Student: A phenylalanine on a loop, in a site that also offers leucines and arginines, marks this face of the Mycobacterium anti-sigma factor antagonist.

The target is: MSAPDPISTSVEHLDGVAVLTVGGEIDLSTAPAFEAAIAEALAEGPQVLVVDLSAMEFLASSGVRVLAAAHENLGKSGQLAIVADSAVTRRPIQLLGLDKIVALYPTLDDALGALRTTAEE

The starting minibinder is: SNYVEFPKNLTDEEFDALMKNDPDFREEYNRRMGMVLVHESRFKSIEEVEAYVKSIDPNIEAEIIFDKEKGVYAVVFESDEDREKFLKALNQ

Modelled complex:
Amino acid sequence: MSAPDPISTSVEHLDGVAVLTVGGEIDLSTAPAFEAAIAEALAEGPQVLVVDLSAMEFLASSGVRVLAAAHENLGKSGQLAIVADSAVTRRPIQLLGLDKIVALYPTLDDALGALRTTAEE
Amino acid sequence: SNYVEFPKNLTDEEFDALMKNDPDFREEYNRRMGMVLVHESRFKSIEEVEAYVKSIDPNIEAEIIFDKEKGVYAVVFESDEDREKFLKALNQ
Repeated sequence: MSAPDPISTSVEHLDGVAVLTVGGEIDLSTAPAFEAAIAEALAEGPQVLVVDLSAMEFLASSGVRVLAAAHENLGKSGQLAIVADSAVTRRPIQLLGLDKIVALYPTLDDALGALRTTAEE
Repeated sequence: SNYVEFPKNLTDEEFDALMKNDPDFREEYNRRMGMVLVHESRFKSIEEVEAYVKSIDPNIEAEIIFDKEKGVYAVVFESDEDREKFLKALNQ
């Protein structure tokens, strides 16, 4: 096997929010595809990017680094939120400390609800 | 076979039990994460861990994170080769 299966990605846009849904396994070999998907989702200029990892089968440290870099690149100009509920996604994020700087939600509905409340203020 | 499957909907309790009680799961998880966990008693600071990594090979790039709650350093490598170099040195 010289090439792994690609990750699956899809993007939906709603009211200035981009929701990137990602499935499969993120490791060193697939992290570039993950990074590219984030870059494409951000190219449309959304106010908020939600990365939904609820269908993810495995998330290695390389994937957490991609998320951290996305957060750094957005700075104060946008918001990143992450949906992760399974131990295989939440634990790497927590171990590497990303949850201390990026909002982590157990469901997409929770993430979207929080963003709506913030916008109403 | 030697295949270790990572259940998609693993709860915190199930994950903790596997990490505690299943050495094959624990080693495979750490390997796939690209990391080595080192107990805090081995090093006094992140700087000391970094210096140790450089003493093995100054070209190794590793991210070092101290997990205060678990009392471990997570040393995260960019390649399996670098991770194995660190493990070999640590276990000598």

Tutor: That is the target's Phe58. All structures and outcomes here are computed, not measured. Each candidate mutates the baseline, the best binder so far.

Student: The first candidate has L10N and D16R. Leu10 makes a backbone hydrogen bond with target Ala87, and Asp16, on the first helix, forms a salt bridge with target Arg91. Does the modelled complex tighten or loosen?

Tutor: It loosens. Asn10 keeps the backbone bond, but Arg16 puts a positive charge beside Arg91, probably turning attraction into repulsion.

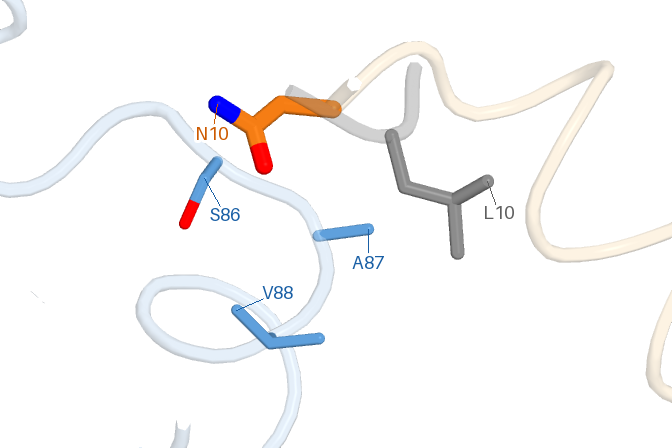
L10N near target Ser86, Ala87 and Val88, with the old side chain gray, the new one orange and target residues blue. In every panel, a dashed line is a polar contact in that particular model; a bond that most other predictions lack is treated as absent in the text.

Student: Next come R32D, E63K and D67E. Arg32 pairs with target Glu25 and lies against Phe58, Glu63 pairs with target Arg65, and Asp67 grazes target Leu95. Is this predicted to bind better?

Tutor: No, predicted worse. Lys63 and Glu67 meet target Leu96 and Leu95, but both charge reversals break salt bridges, which likely costs more.

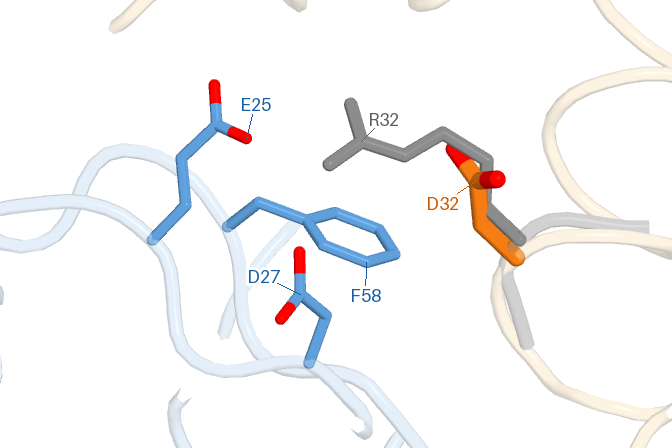
R32D near target Glu25 and Phe58.

Student: What happens to affinity with K8Q, T11F and Y29F? Lys8's backbone bonds to target Ser86, Thr11 brushes target Ala87, and Tyr29 rests on target Phe58.

Tutor: Predicted affinity falls. Gln8 adds a bond to target Ala55 and Phe29 reaches target Pro92, while Phe11 finds no partner and binder Asp12 loses its backbone bond to target Arg91. No single cause stands out.

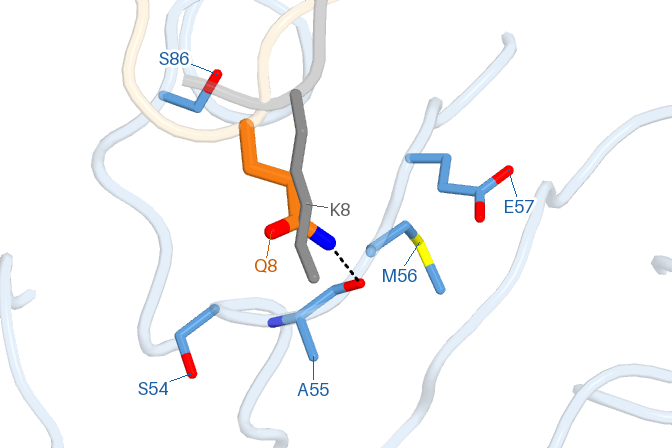
K8Q near target Ala55 and Ser86.

Student: What consequence do M33P, H39D and V72T have? Met33, on the second helix, nestles among target Phe58, Ala60, Ser61 and Pro92, its backbone bonded to Ser61. The other two lack lasting contacts.

Tutor: Predicted binding becomes far weaker, with no reliable placement on the target. Proline may distort that helix, though the two strand mutations could also harm the fold.

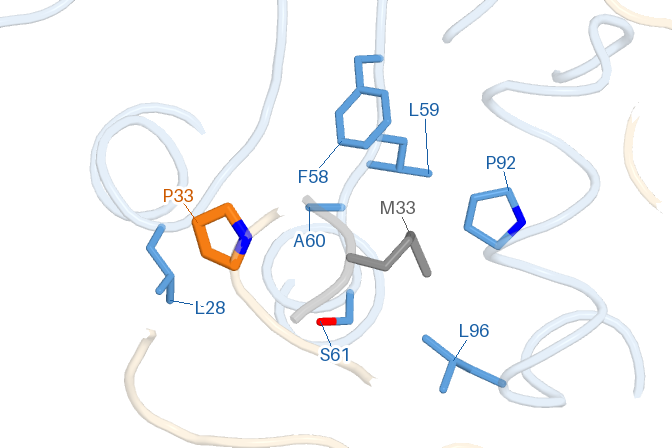
M33P laid onto the earlier design's pose, near target Phe58, Ser61 and Pro92.

Student: Do F6H, P7W and M33Y help or hurt? Met33 changes again, along with Phe6, which leans on target Phe58, and Pro7, which skims target Val88.

Tutor: They hurt in the model. Trp7 settles on Val88, but His6 and binder Tyr29 leave Phe58, and Tyr33 loses target Ser61. Its ring may fit less well than flexible methionine.

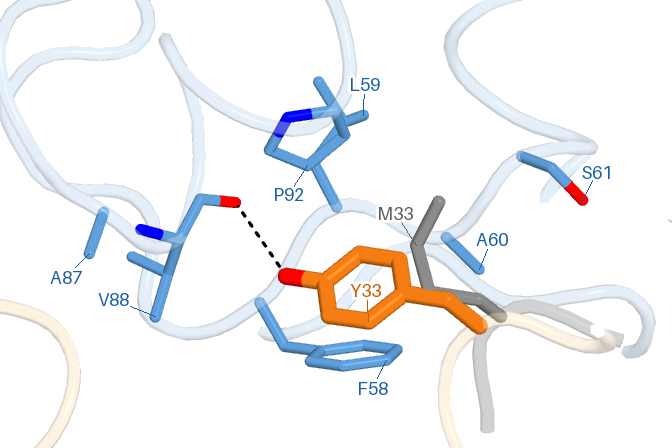
M33Y near target Phe58, Val88 and Pro92.

Student: K8M and F77Y alter the loop residue bonded to target Ser86 and a strand residue grazing target Arg65. Is the modelled complex tighter or looser?

Tutor: Neither, it is about the same, so the baseline stays. Met8 gains target Ala55 and Glu57, perhaps offsetting binder Asp12's lost bonds to target Arg91.

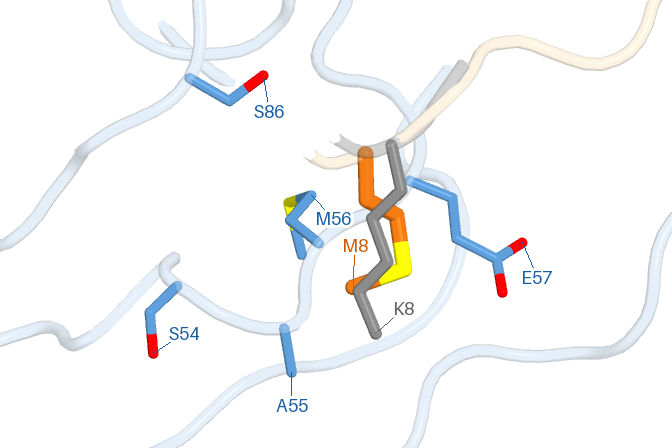
K8M near target Ala55, Glu57 and Ser86.

Student: Is a candidate with M33W, M35V and E63W predicted better? Met33 sits against target Phe58, Met35 covers target Leu95, and Glu63 pairs with target Arg65.

Tutor: No, predicted worse. Trp33 leaves Phe58 for the target's leucines, Val35 loses Leu95, and Trp63 trades a salt bridge for packing. Any of these could contribute.

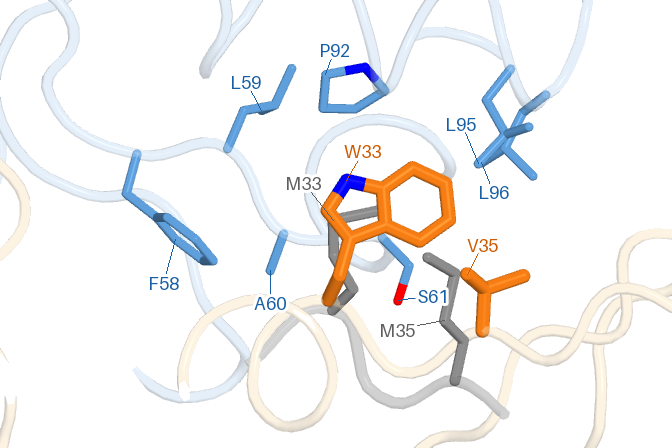
M33W and M35V near target Phe58, Leu95 and Leu96.

Student: How does affinity respond to K8F and R32N? Lys8 holds target Ser86, and Arg32 contacts target Glu25 and Phe58.

Tutor: Computed affinity falls. Phe8 keeps the backbone bond and adds target Glu57. Neutral Asn32 stays on Phe58 but loses the salt bridge, the likelier cost.

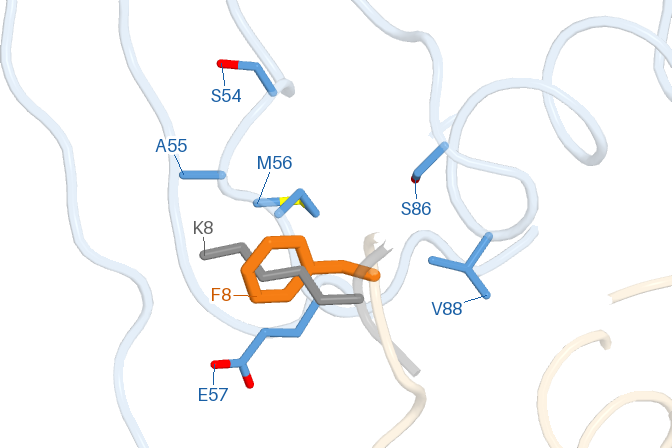
K8F near target Glu57 and Ser86.

Student: What do E5H and R32K do to binding? Glu5 has no regular partner, while Arg32 makes that bridge to target Glu25.

Tutor: Predicted binding becomes stronger, and this becomes the baseline. Lys32 keeps both of arginine's contacts, His5 just reaches Glu25, and binder Glu78 pairs with target Arg65. Removing a negative charge near Glu25 may help, though neither mutation appears alone.

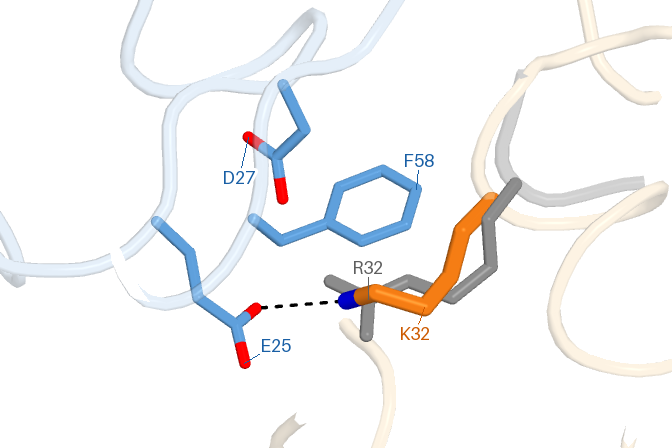
R32K near target Glu25 and Phe58.

Student: Do F6L, D12T and K70M help or hurt? Phe6 now touches target Phe58 and Val88, Asp12 pairs with target Arg90 and Arg91, and Lys70 sits near the similarly charged Arg91.

Tutor: They are predicted to hurt. Leu6 loses Val88, Thr12 loses both bridges, and the binder loop's backbone bonds to target Ser86 and Ala87 disappear. That probably outweighs any relief from removing Lys70's charge.

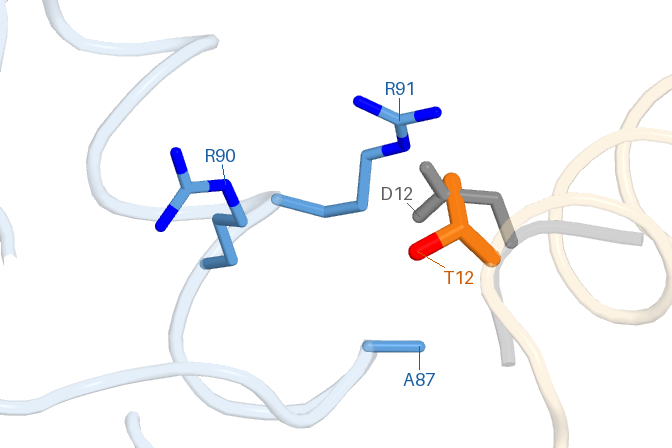
D12T near target Arg90 and Arg91.

Student: Take D12Q, F15E and V76E. Asp12 holds those arginines, Phe15 lies against target Ala87 and Arg91, and Val76 skims target Ser61 and Arg65. Does the modelled complex tighten?

Tutor: It loosens greatly, leaving no trustworthy arrangement to inspect. Charging two hydrophobic positions while neutralizing Asp12 plausibly damages both fold and interface.

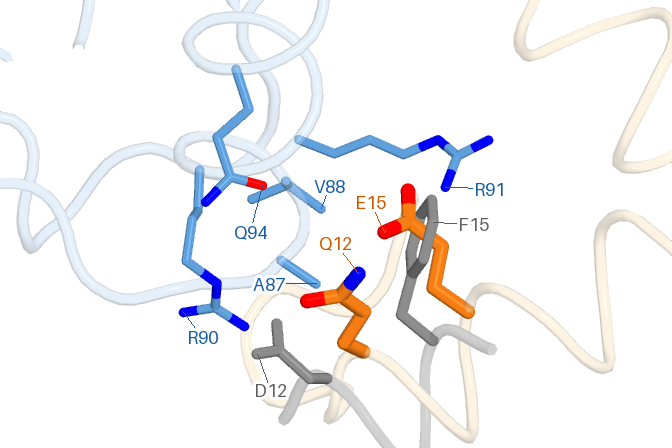
F15E and D12Q near target Ala87, Arg90 and Arg91.

Student: Are H5D and K8V predicted to improve things? His5 brushes target Glu25, and Lys8 bonds to target Ser86.

Tutor: No, predicted worse. Val8 keeps that bond and touches target Ala55, while Asp5 has no stable contact. An acid near Glu25 may be unwelcome, but the contacts leave this unsettled.

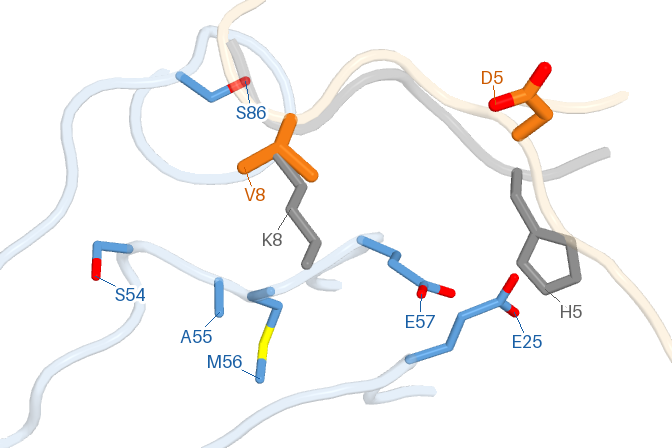
K8V and H5D near target Glu25, Ala55 and Ser86.

Student: What happens to affinity with N9M, F15S and M35L? Asn9 grazes target Ser86, Phe15 covers target Ala87 and Arg91, and Met35 meets target Leu95.

Tutor: Expected affinity falls. Met9 packs against target Asp85 and Ser86, and Leu35 retains Leu95. Ser15 hydrogen-bonds to Arg91, probably a poor substitute for the ring's broad surface.

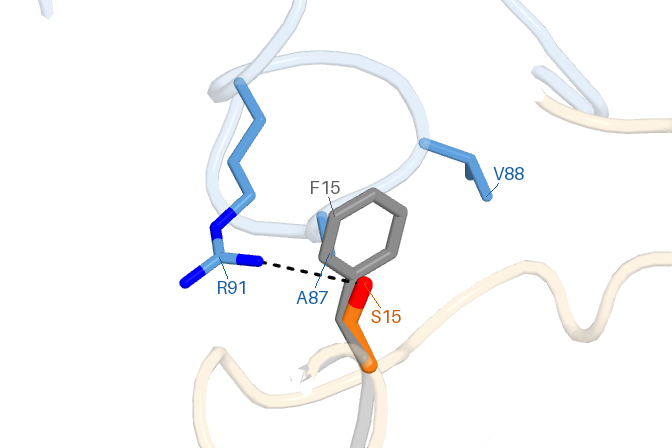
F15S near target Ala87 and Arg91.

Student: N9D, F15N and F77L revisit two of those positions and change Phe77, at the fringe of target Arg65. What follows for binding?

Tutor: Predicted binding weakens. Asp9 loses contact, Leu77 stays marginal, and Asn15 keeps target Ala87 but not Arg91. Losing Phe15's ring again seems costly.

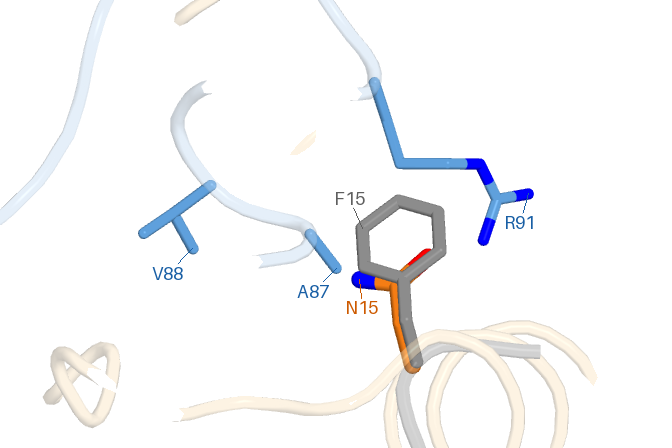
F15N near target Ala87 and Arg91.

Student: Do D12E, K70Q and V76I help or hurt? Asp12 bridges target Arg90 and Arg91, Lys70 is near Arg91, and Val76 hardly reaches target Ser61.

Tutor: They help in the model, and all three join the baseline. Glu12 pairs with Arg90, lies along target Ala87 and Arg91, and bonds to target Gln94. Gln70 removes a like charge, and Ile76 rests on Ser61. Longer reach and less repulsion may both matter.

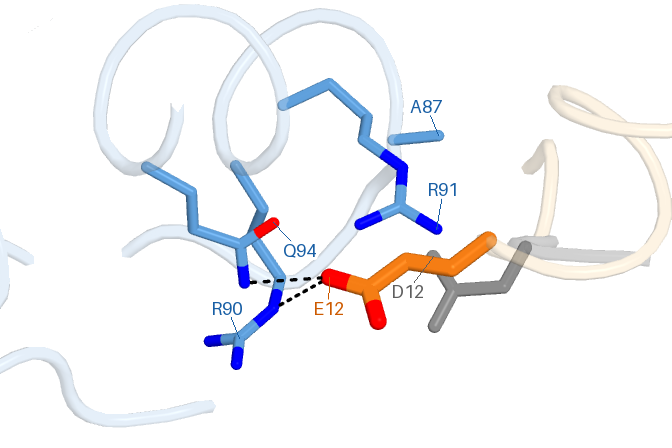
D12E near target Arg90, Arg91 and Gln94.

Student: E12D and E63L shorten that glutamate and replace the strand residue paired with target Arg65. Is the modelled complex tighter or looser?

Tutor: Looser. Asp12 bridges target Arg90 and Arg91 but loses Ala87 and Gln94, and Leu63 exchanges its salt bridge for target Leu96. Either loss could explain it.

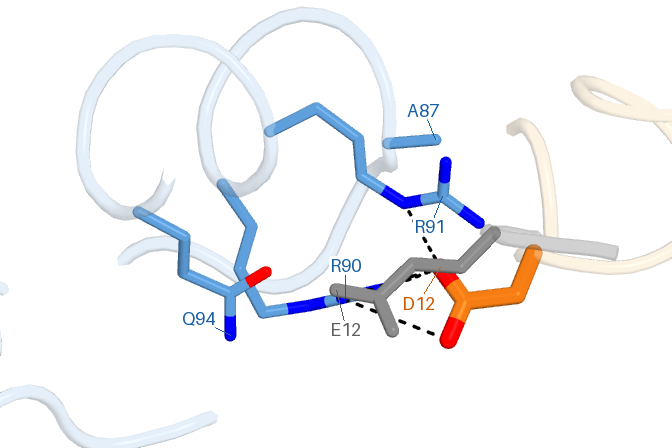
E12D near target Ala87, Arg90 and Gln94.

Student: Is a candidate with N9D, N30A and E78N predicted better? Asn9 brushes target Ser86, Asn30 has no lasting contact, and Glu78 now only skims target Leu28.

Tutor: Yes, predicted better, so all three are kept. Asn78 hydrogen-bonds to target Arg65, while Asp9 and Ala30 make no steady contact. That bond may help, but contacts with target Gln94 and Ser61 are lost, so the explanation is incomplete.

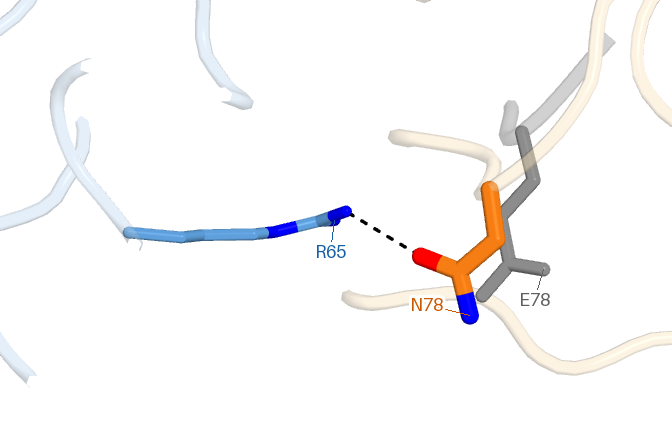
E78N near target Arg65.

Student: Which design is best overall?

Tutor: That one, carrying E5H, N9D, D12E, N30A, R32K, K70Q, V76I and E78N. It is predicted to be far better than the start, with a confidently modelled interface.

Its sequence is: SNYVHFPKDLTEEEFDALMKNDPDFREEYARKMGMVLVHESRFKSIEEVEAYVKSIDPNIEAEIIFDKEQGVYAVIFNSDEDREKFLKALNQ

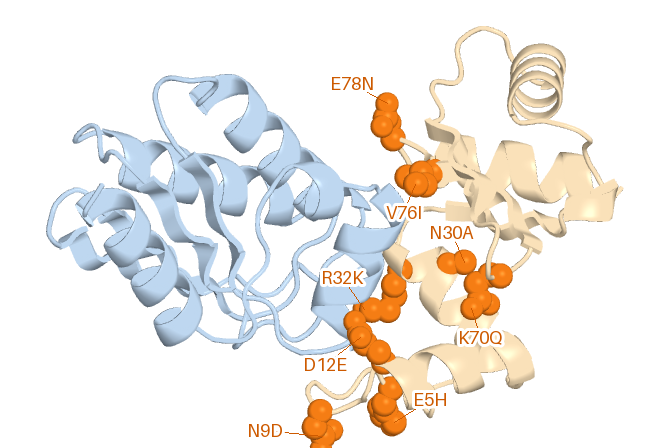
The whole final complex, with the target pale blue, the binder pale orange and side chains that differ from the start as orange spheres.

Student: So what does this target want from a binder?

Tutor: The predictions favor a hydrophobic centre: binder Phe6, Tyr29 and Met33 around target Phe58, and binder Met35, Ile65 and Ile76 over target Leu95 and Leu96. Binder Phe15 should cover target Ala87 and Arg91, with binder Leu10's backbone bonded to Ala87.

Around that, they favor complementary polar groups: Glu12 and Asp16 for the target's Arg90 and Arg91 patch, Lys32 for target Glu25, and Glu63 and Asn78 for target Arg65. They disfavor reversing or removing those salt bridges, small or polar residues at binder position 15, and proline or bulky rings at 33. Since the mutations come in groups, each individual preference remains an inference.